Design review: a nanobody against the bacterial ribosomal protein uL24

Target, large ribosomal subunit protein uL24 from Betaproteobacteria (possibly one domain of it): MKKIRKGDSVVLLTGRDKGKQGTVTAVLENKLVIEGVNIYKKSVKPNPAAGVTGGMIDKTMPVHISNVAVVDGNGKPSRVGIKLVDGKKQRFLKTTGATLSA
Starting binder, a nanobody of 122 residues: QVQLQESGGGLVQAGGSLRLSCAASGTTSRLYSMGWYRQAPGKEREFVATIFSGGTTAYADSVKGRFTISRDNAKNTVYLQMNSLKPEDTAVYYCAVRERYSSGGYYGYFYWGQGTQVTVSS

Here is the predicted structure of the unmutated complex.
């Protein structure tokens, strides 16, 4: 059962984007794609025949899951726990005890 | 700036239902969560439920299974459907929204509504 899922709000714990917050848009094996976080400049070569001037574009790169935390409703970073409710596993925020949706 | 307008509170008998609404207006593009807190007389304000901009929801244990939070993105409006109400749910319910901080901080600004009274009689 994955503790961080698409739709979760997360914050970066390390790296150049430490402290930035975003929404998880994709979950990979050990990485997350987070909207508005871990954006790098990518060079695009000029292609006059296709009307491409070239230059630098922004590309969102995945972030390793160990470098993020889920943000609770109070805006604080929280670890995610798993508990049984009516025989079903559910995620919860350890800071508040709040139960997260699947 | 963000302005919040709550509605839907009132008096209801135990076991009944109410639906709260909170419409957000102003500069809403940076909001990452919309939710509800409540404060009973003589008690501290406590978390009830929130919905994050990506669709994940969170609930306090005291309301899970009875309350459902939902959102209408086109109207920037969050709803709290409160079922199976109990006298202990009596409180002023505050809409709360939070901005994503853009300058590398953890926390955005927190905006509160004026509150709407919910009273559950036995």
């Amino acid at each position: 059962m994955k503790k961080i899922r698409k739709g979760d709000s997360v914050v970066l714990l390390t790296g150049r984007d430490k402290g930035k917050q975003g929404t998880v848009t994709a979950v990979l094996e050990n990485k997350l794609v987070i909207e508005g976080v871990n954006i790098y400049k990518k060079s695009v070569k000029p292609n006059p025949a296709a009307g491409v001037t070239g230059g630098m574009i922004d590309k969102t790169m995945p972030v390793h899951i160990s470098n993020v935390a889920v943000v609770d409703g109070n805006g604080k970073p929280s670890r995610v726990g798993i508990k049984l409710v009516d025989g079903k596993k559910q995620r919860f925020l350890k800071t508040t005890g709040a139960t997260l949706s699947a | 700036q963000v302005q919040l307008q709550e509605s839907g509170g009132g008096l209801v008998q135990a076991g009944g239902s109410l639906r709260l609404s909170c419409a957000a207006s102003g500069t809403t593009s940076r909001l990452y969560s919309m939710g509800w807190y409540r404060q009973a007389p003589g008690k501290e304000r406590e978390f009830v439920a929130t919905i994050f901009s990506g669709g994940t929801t969170a609930y306090a244990d005291s309301v899970k299974g009875r309350f459902t939070i939902s959102r209408d993105n086109a109207k920037n409006t969050v709803y709290l459907q409160m079922n199976s109400l109990k006298p202990e749910d009596t409180a002023v319910y505050y809409c709360a929204v939070r901005e994503r901080y853009s300058s590398g901080g953890y926390y955005g600004y927190f905006y509160w509504g004026q509150g709407t009274q919910v009273t559950v009689s036995s």

Protein uL24 is a component of the large ribosomal subunit. Every structure and every change in affinity described here was computed by a model; none was measured. Residues are numbered sequentially along each chain, not by an antibody scheme.

The site is a patch of neighboring strands and loops on the target. In the starting design, the nanobody's second binding loop (CDR2) lay along the target's Thr99 and Ser101, with Tyr59 and Thr57 pairing to them backbone to backbone. Phe52 sat on Ser9, Asp72 and Gly73, and the side chain of Thr56 hydrogen-bonded to Gly7 and Asp8. From the first loop (CDR1), Tyr32 packed on Gln21 and Val71. From the third (CDR3), Arg100 packed on Gln21, Tyr106 on Val11 and Gly19, and Tyr107 on Gly75 and Lys76. In the framework, Asp61 formed a salt bridge with Lys83.

The first variant combined Ala58→Tyr in CDR2 with Phe110→Trp in CDR3. It was predicted to bind more weakly, so the starting design was kept. Ala58 had made only light contact with the target's Ala98, Thr99 and Leu100, and Phe110 a light one with Gly73. The model could not place the variant reliably; one possible reason is that larger rings fit poorly where the original contacts were so slight.

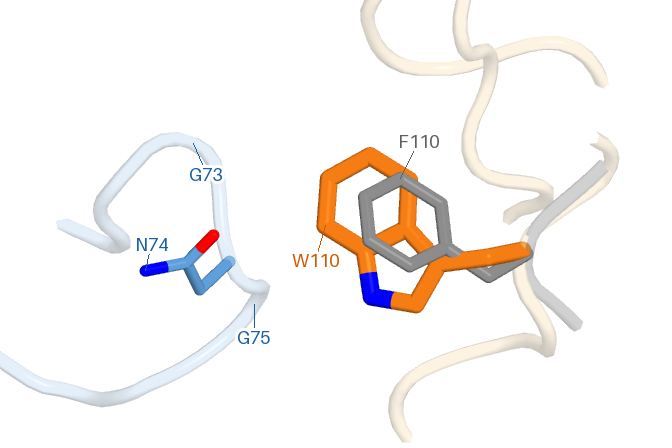
Close-up of Phe110→Trp laid onto the earlier design's pose, with the old side chain in gray, the new one in orange and the target's Gly73, Asn74 and Gly75 in blue. Dashes in these pictures mark polar contacts in a single prediction; only those that persist from model to model count as bonds in the text.

The next variant carried Tyr32→Leu, Thr50→Arg, Phe52→Leu and Gly55→Ser. Predicted affinity was lower, and the starting design stayed in place. Tyr32 had packed on the target's Gln21 and Val71 and hydrogen-bonded to the backbone of Gly75, while Phe52 covered Ser9, Asp72 and Gly73. Thr50 had no steady contact and Gly55 only a slight one. Leucine has neither an aromatic ring nor a hydroxyl, which may have cost binding at position 32, but four swaps together cannot be separated.

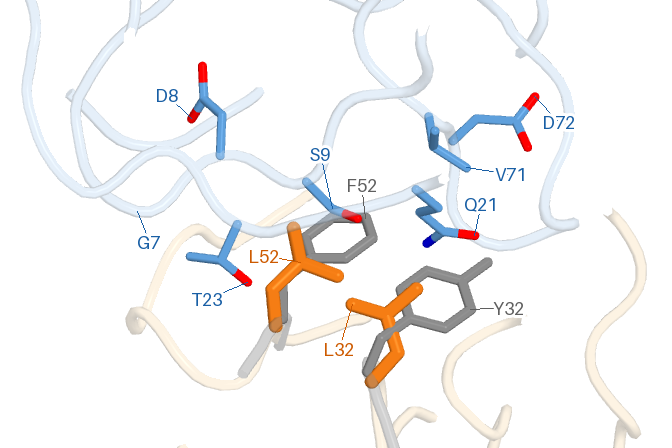
Close-up of Tyr32→Leu and Phe52→Leu laid onto the earlier design's pose, with the target's Gly7, Asp8, Ser9, Gln21, Thr23, Val71 and Asp72.

Tyr59→Trp was then made alone, in CDR2. It was predicted to be strongly advantageous, and it became the best design so far. Tyr59 had paired with the target's Thr99 through the backbone; Trp59 kept that pairing and also packed its side chain on Thr99, Leu100 and Ser101. The larger aromatic surface probably accounts for the gain, and since nothing else was changed, the credit belongs to this swap.

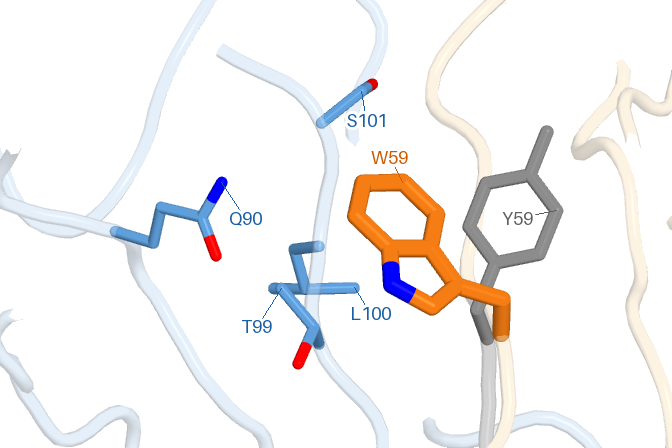
Close-up of Tyr59→Trp beside the target's Gln90, Thr99, Leu100 and Ser101.

Gly54→Ala, Tyr101→Leu, Gly105→Ser and Tyr107→Asn followed as a group. The group was predicted to be badly damaging, and the Trp59 design was retained. Gly54 had lightly touched the target's Gly7 and Thr23, and Gly105 its Gly19. Tyr101 had used its backbone to hydrogen-bond with Gln21, while Tyr107 had packed on Gly75 and Lys76. With no reliable pose for the variant, the contacts do not show which swap did the harm.

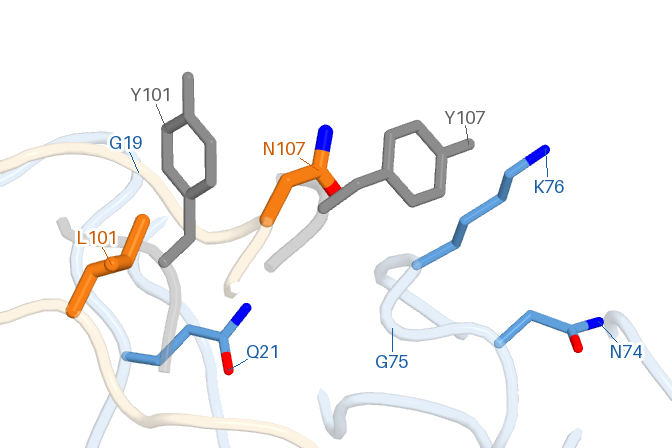
Close-up of Tyr107→Asn and Tyr101→Leu near the target's Gly19, Gln21, Asn74, Gly75 and Lys76.

Another group brought together Tyr32→Asn, Gly54→Ser, Ala58→Leu and Phe110→Gln. This variant was predicted to bind far more weakly and was not carried forward. In the best design so far, Tyr32 packed on the target's Ser9 and Val71 and hydrogen-bonded to the backbone of Asp72 and Gly75. Asparagine is smaller and has no ring, so it could hardly cover the same surface, which may be part of the loss. The other three positions had made light contacts or none.

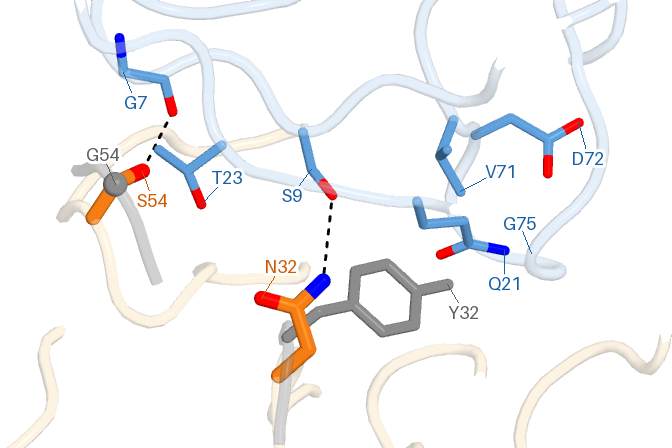
Close-up of Tyr32→Asn and Gly54→Ser with the target's Gly7, Ser9, Gln21, Thr23, Val71, Asp72 and Gly75.

Ala58→Leu was tried again, now with Ser102→Thr in CDR3. Predicted affinity was lower, and the Trp59 design remained the reference. Leu58 did gain contacts, packing on the target's Asp72, Leu93 and Leu100, whereas residue 102 touched nothing before or after. Elsewhere, Tyr32 lost its packing on Val71 and its bonds to the backbone of Asp72 and Gly75, while Tyr37 gained one to the backbone of Gly73. Gains and losses were mixed, and the contacts alone do not settle the result.

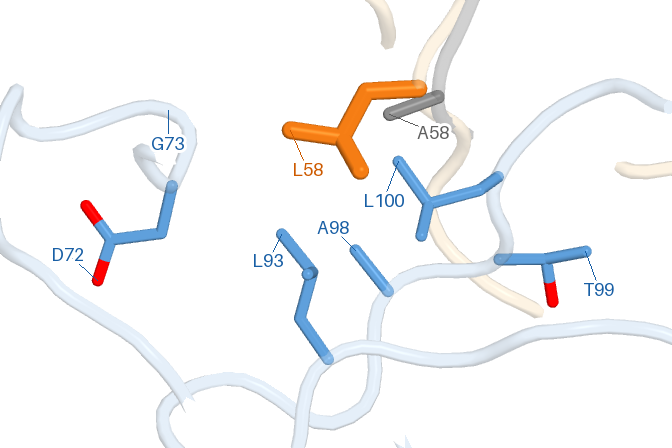
Close-up of Ala58→Leu among the target's Asp72, Gly73, Leu93, Ala98, Thr99 and Leu100.

The following variant joined Tyr32→Ser, Phe52→Tyr, Gly54→Phe and Trp59→Asn. It was predicted to be severely damaging, and the best design so far was unchanged. Trp59 had packed on the target's Thr99, Leu100 and Ser101, and Tyr32 on Ser9 and Val71. Asparagine and serine are small and polar, so both aromatic surfaces were given up at once, a likely contributor to the drop. No dependable pose was available to weigh the swaps at 52 and 54.

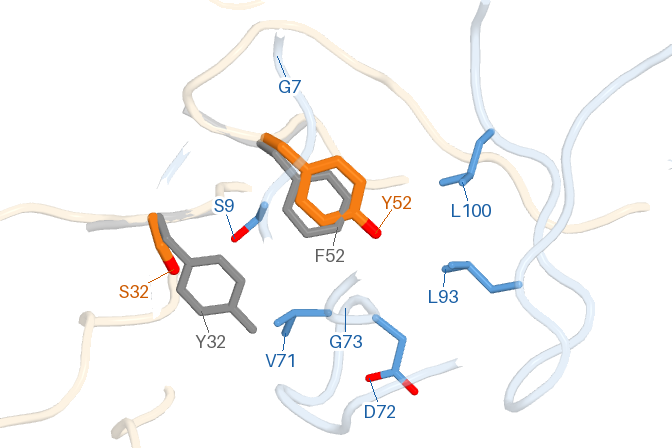
Close-up of Phe52→Tyr and Tyr32→Ser laid onto the earlier design's pose, with the target's Gly7, Ser9, Val71, Asp72, Gly73, Leu93 and Leu100.

Phe52→Tyr returned alongside Thr56→Val, Trp59→Tyr and Arg100→Pro. Predicted affinity was much lower, and the Trp59 design stood. The swap at 59 undid the one change already predicted to help by itself, so it probably explains part of the fall. Thr56 had also used its side chain to hydrogen-bond with the target's Asp8 and with the backbone of Gly7 and Asp8, which valine cannot do. Arg100 had packed on Gln21.

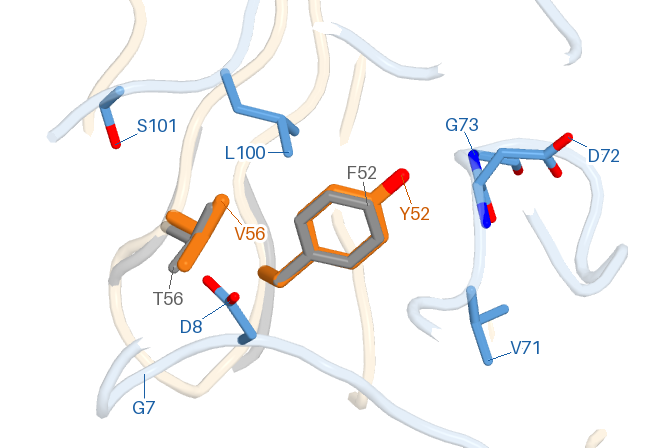
Close-up of Phe52→Tyr and Thr56→Val laid onto the earlier design's pose, with the target's Gly7, Asp8, Val71, Asp72, Gly73, Leu100 and Ser101.

Gly54→Ala was next paired with Tyr106→Lys in CDR3. The pair was predicted to bind far more weakly and was dropped. Tyr106 had packed on the target's Val11, Gly19 and Pro77, a largely nonpolar surface, while Gly54 had only grazed Gly7 and Thr23. Replacing an aromatic ring with a charged, flexible chain is a plausible cause, although the pair was never split.

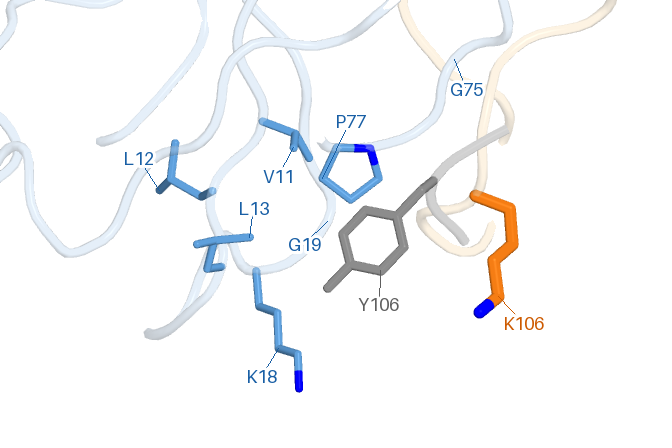
Close-up of Tyr106→Lys laid onto the earlier design's pose, with the target's Val11, Leu12, Leu13, Lys18, Gly19, Gly75 and Pro77.

Phe52→Gln, Trp59→Val and Gly105→Ala were then combined. The model predicted a large loss of affinity, leaving the Trp59 design in front. Phe52 had packed on the target's Ser9, Asp72 and Gly73, and Trp59 on Thr99, Leu100 and Ser101. Neither glutamine nor valine has an aromatic ring, so lost ring surface may again be involved. Gly105 had made only a faint contact with Gly19.

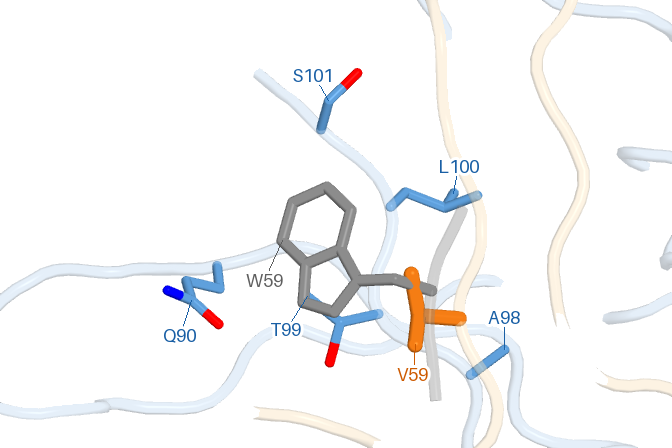
Close-up of Trp59→Val near the target's Gln90, Ala98, Thr99, Leu100 and Ser101.

Ala58→Leu and Ser102→Thr came back with two additions in CDR3, Glu99→Leu and Tyr101→Asp. This time predicted affinity was higher, and all four swaps were carried forward. Leu58 again packed on the target's Asp72, Leu93 and Leu100, and Tyr32 again lost its contacts with Val71, Asp72 and Gly75, though it now hydrogen-bonded to Ser9. Because the earlier pair had been predicted to weaken binding, the reversal must come from adding Leu99 and Asp101 together. Neither touched the target steadily, so the contacts do not say why.

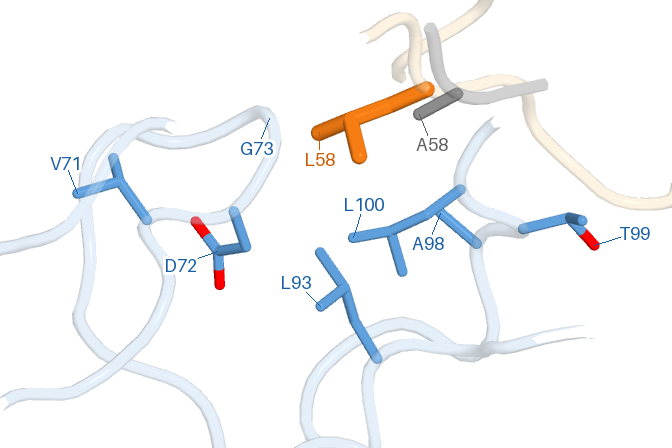
Close-up of Ala58→Leu with the target's Val71, Asp72, Gly73, Leu93, Ala98, Thr99 and Leu100.

Thr57→Ile in CDR2 was joined by Tyr107→Leu in CDR3. Together they were predicted to be advantageous, and both were kept. Position 57 held the target's Ser101 through its own backbone, and Ile57 preserved those bonds. Leu107 gave up Tyr107's packing on Gly75 and Pro77, which suggests that this contact was worth little here. How the gain divides between the two swaps is unknown.

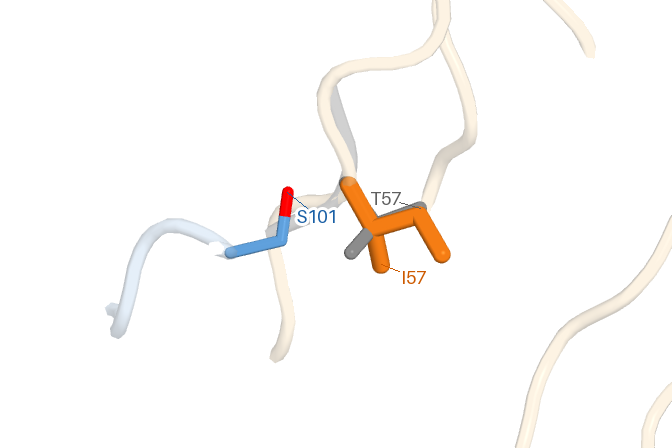
Close-up of Thr57→Ile beside the target's Ser101.

A further group contained Tyr32→Asn, Thr56→Val, Ile57→Glu and Trp59→Tyr. It was predicted to be heavily damaging, and the design with Ile57 and Leu107 was retained. Tyr32 had by then packed on the target's Gln21 and Gly22 and bonded to Ser9, Thr56 had bonded to Gly7 and Asp8, and Trp59 had packed on Thr99 and Ser101. Losing side-chain hydrogen bonds at 56 and aromatic surface at 32 and 59 would be expected to hurt, but the shares cannot be assigned.

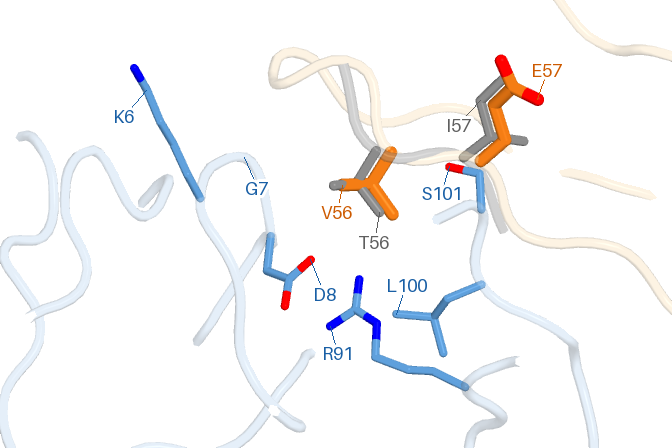
Close-up of Thr56→Val and Ile57→Glu near the target's Lys6, Gly7, Asp8, Arg91, Leu100 and Ser101.

Gly54→Leu was made together with Ser103→Asn and Gly105→Ala. The variant was predicted to bind more tightly and became the best design so far. Where Gly54 had only brushed the target, Leu54 packed on Lys6, Gly7 and Thr23. Asn103 paired with the backbone of Gly36 through its own backbone and packed on Ile39, and Ala105 settled on Gly36. Thr56 lost its contacts with Asp8, so the added packing presumably more than made up for them; credit is shared among the three swaps.

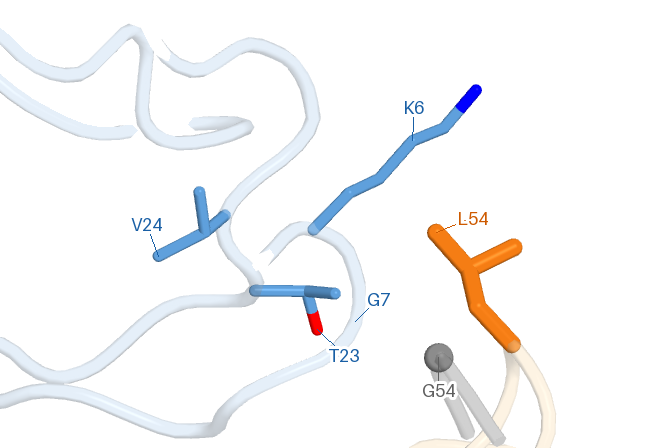
Close-up of Gly54→Leu with the target's Lys6, Gly7, Thr23 and Val24.

Tyr32→Pro, Phe52→Leu, Gly104→Leu and Tyr106→Phe were tested next. They were predicted to weaken binding, and the Leu54 design was kept. Pro32 lost every steady contact that Tyr32 had made with the target's Ser9 and Gly22, consistent with the loss of its ring and hydroxyl. Leu52 still packed on Ser9 and added Asp8. Phe106 still packed on Gln21 but without the backbone pairing. A new salt bridge between Asp61 and the target's Lys83 did not rescue the variant.

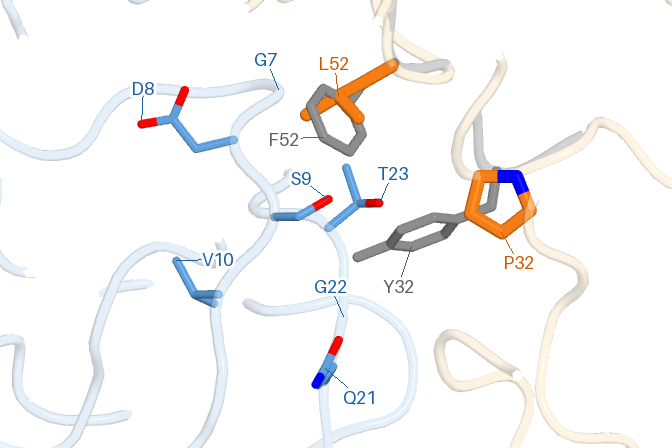
Close-up of Tyr32→Pro and Phe52→Leu with the target's Gly7, Asp8, Ser9, Val10, Gln21, Gly22 and Thr23.

Phe52→His and Gly104→His made up another pair. Predicted affinity was far lower, and the pair was discarded. His52 still packed on the target's Ser9, while His104 lost the light contact Gly104 had made with Glu35 and Gly36. Leu54 also came away from Lys6, and Leu58 from Ala98. Histidine is more polar than phenylalanine, which may count against it at 52, but the contacts do not account for so large a drop.

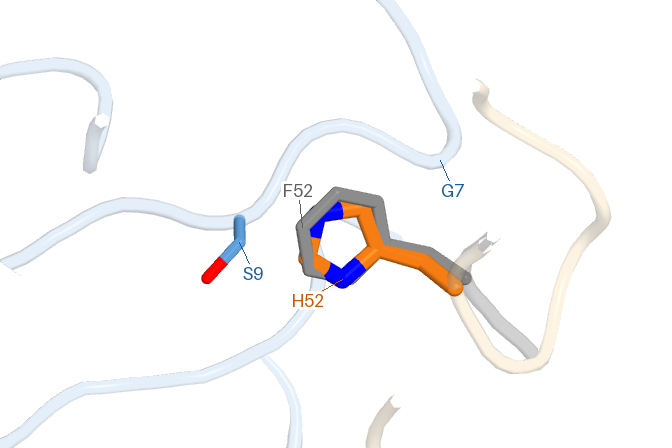
Close-up of Phe52→His beside the target's Gly7 and Ser9.

Last came Asn103→Ser alone. It was predicted to be tolerated, with affinity essentially unchanged, and Asn103 was kept. Ser103 lost the backbone pairing with the target's Gly36 and the packing on Ile39, keeping only light touches there. Those contacts therefore appear to add little to the predicted affinity.

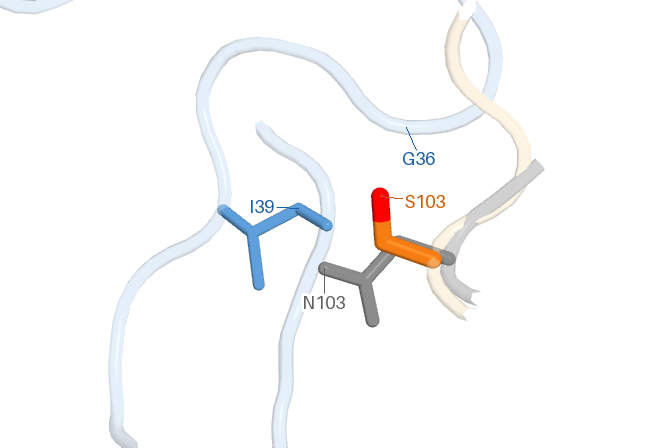
Close-up of Asn103→Ser near the target's Gly36 and Ile39.

The overall best was therefore the design carrying Leu54, Ile57, Leu58, Trp59, Leu99, Asp101, Thr102, Asn103, Ala105 and Leu107, with a predicted affinity far higher than that of the starting nanobody.
Final binder: QVQLQESGGGLVQAGGSLRLSCAASGTTSRLYSMGWYRQAPGKEREFVATIFSLGTILWADSVKGRFTISRDNAKNTVYLQMNSLKPEDTAVYYCAVRLRDTNGAYLGYFYWGQGTQVTVSS

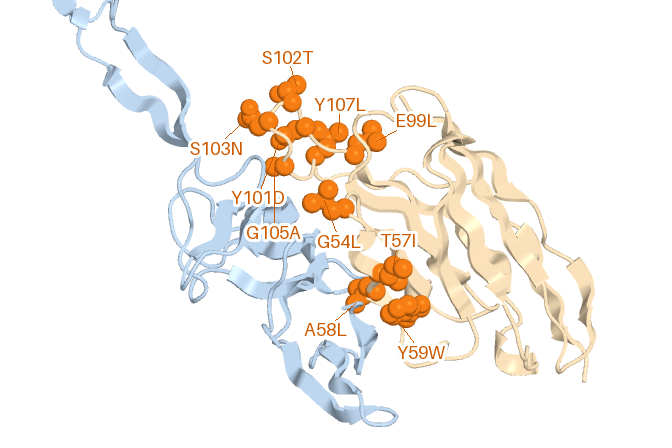
The whole final complex, with the target in pale blue, the binder in pale orange and the side chains that differ from the start as orange spheres.

For this target, the predictions favor a binder whose CDR2 carries most of the interface. Position 59 wants tryptophan over Thr99 and Ser101: it helped alone, and every group that replaced it fell far behind. Position 57 needs its backbone pairing with Ser101, and isoleucine is compatible with that. Leucine at 54 and 58 adds nonpolar packing, though 58 succeeded only alongside Leu99 and Asp101. Threonine at 56 is best kept for its side-chain hydrogen bond to the backbone of Gly7.

Around these, the predictions favor keeping the aromatic residues Tyr32, Phe52 and Tyr106, since every group that altered them was weaker, though none was tested alone. In CDR3, a small residue suits 105, either asparagine or serine serves at 103, and glycine is the safer choice at 104. Arg100 is worth keeping, as it forms a salt bridge with Glu35 in the final model. What to avoid is small or polar replacements for the aromatic residues, valine at 56, and further positive charge near Lys83, where the binder's Lys64 already sits close by.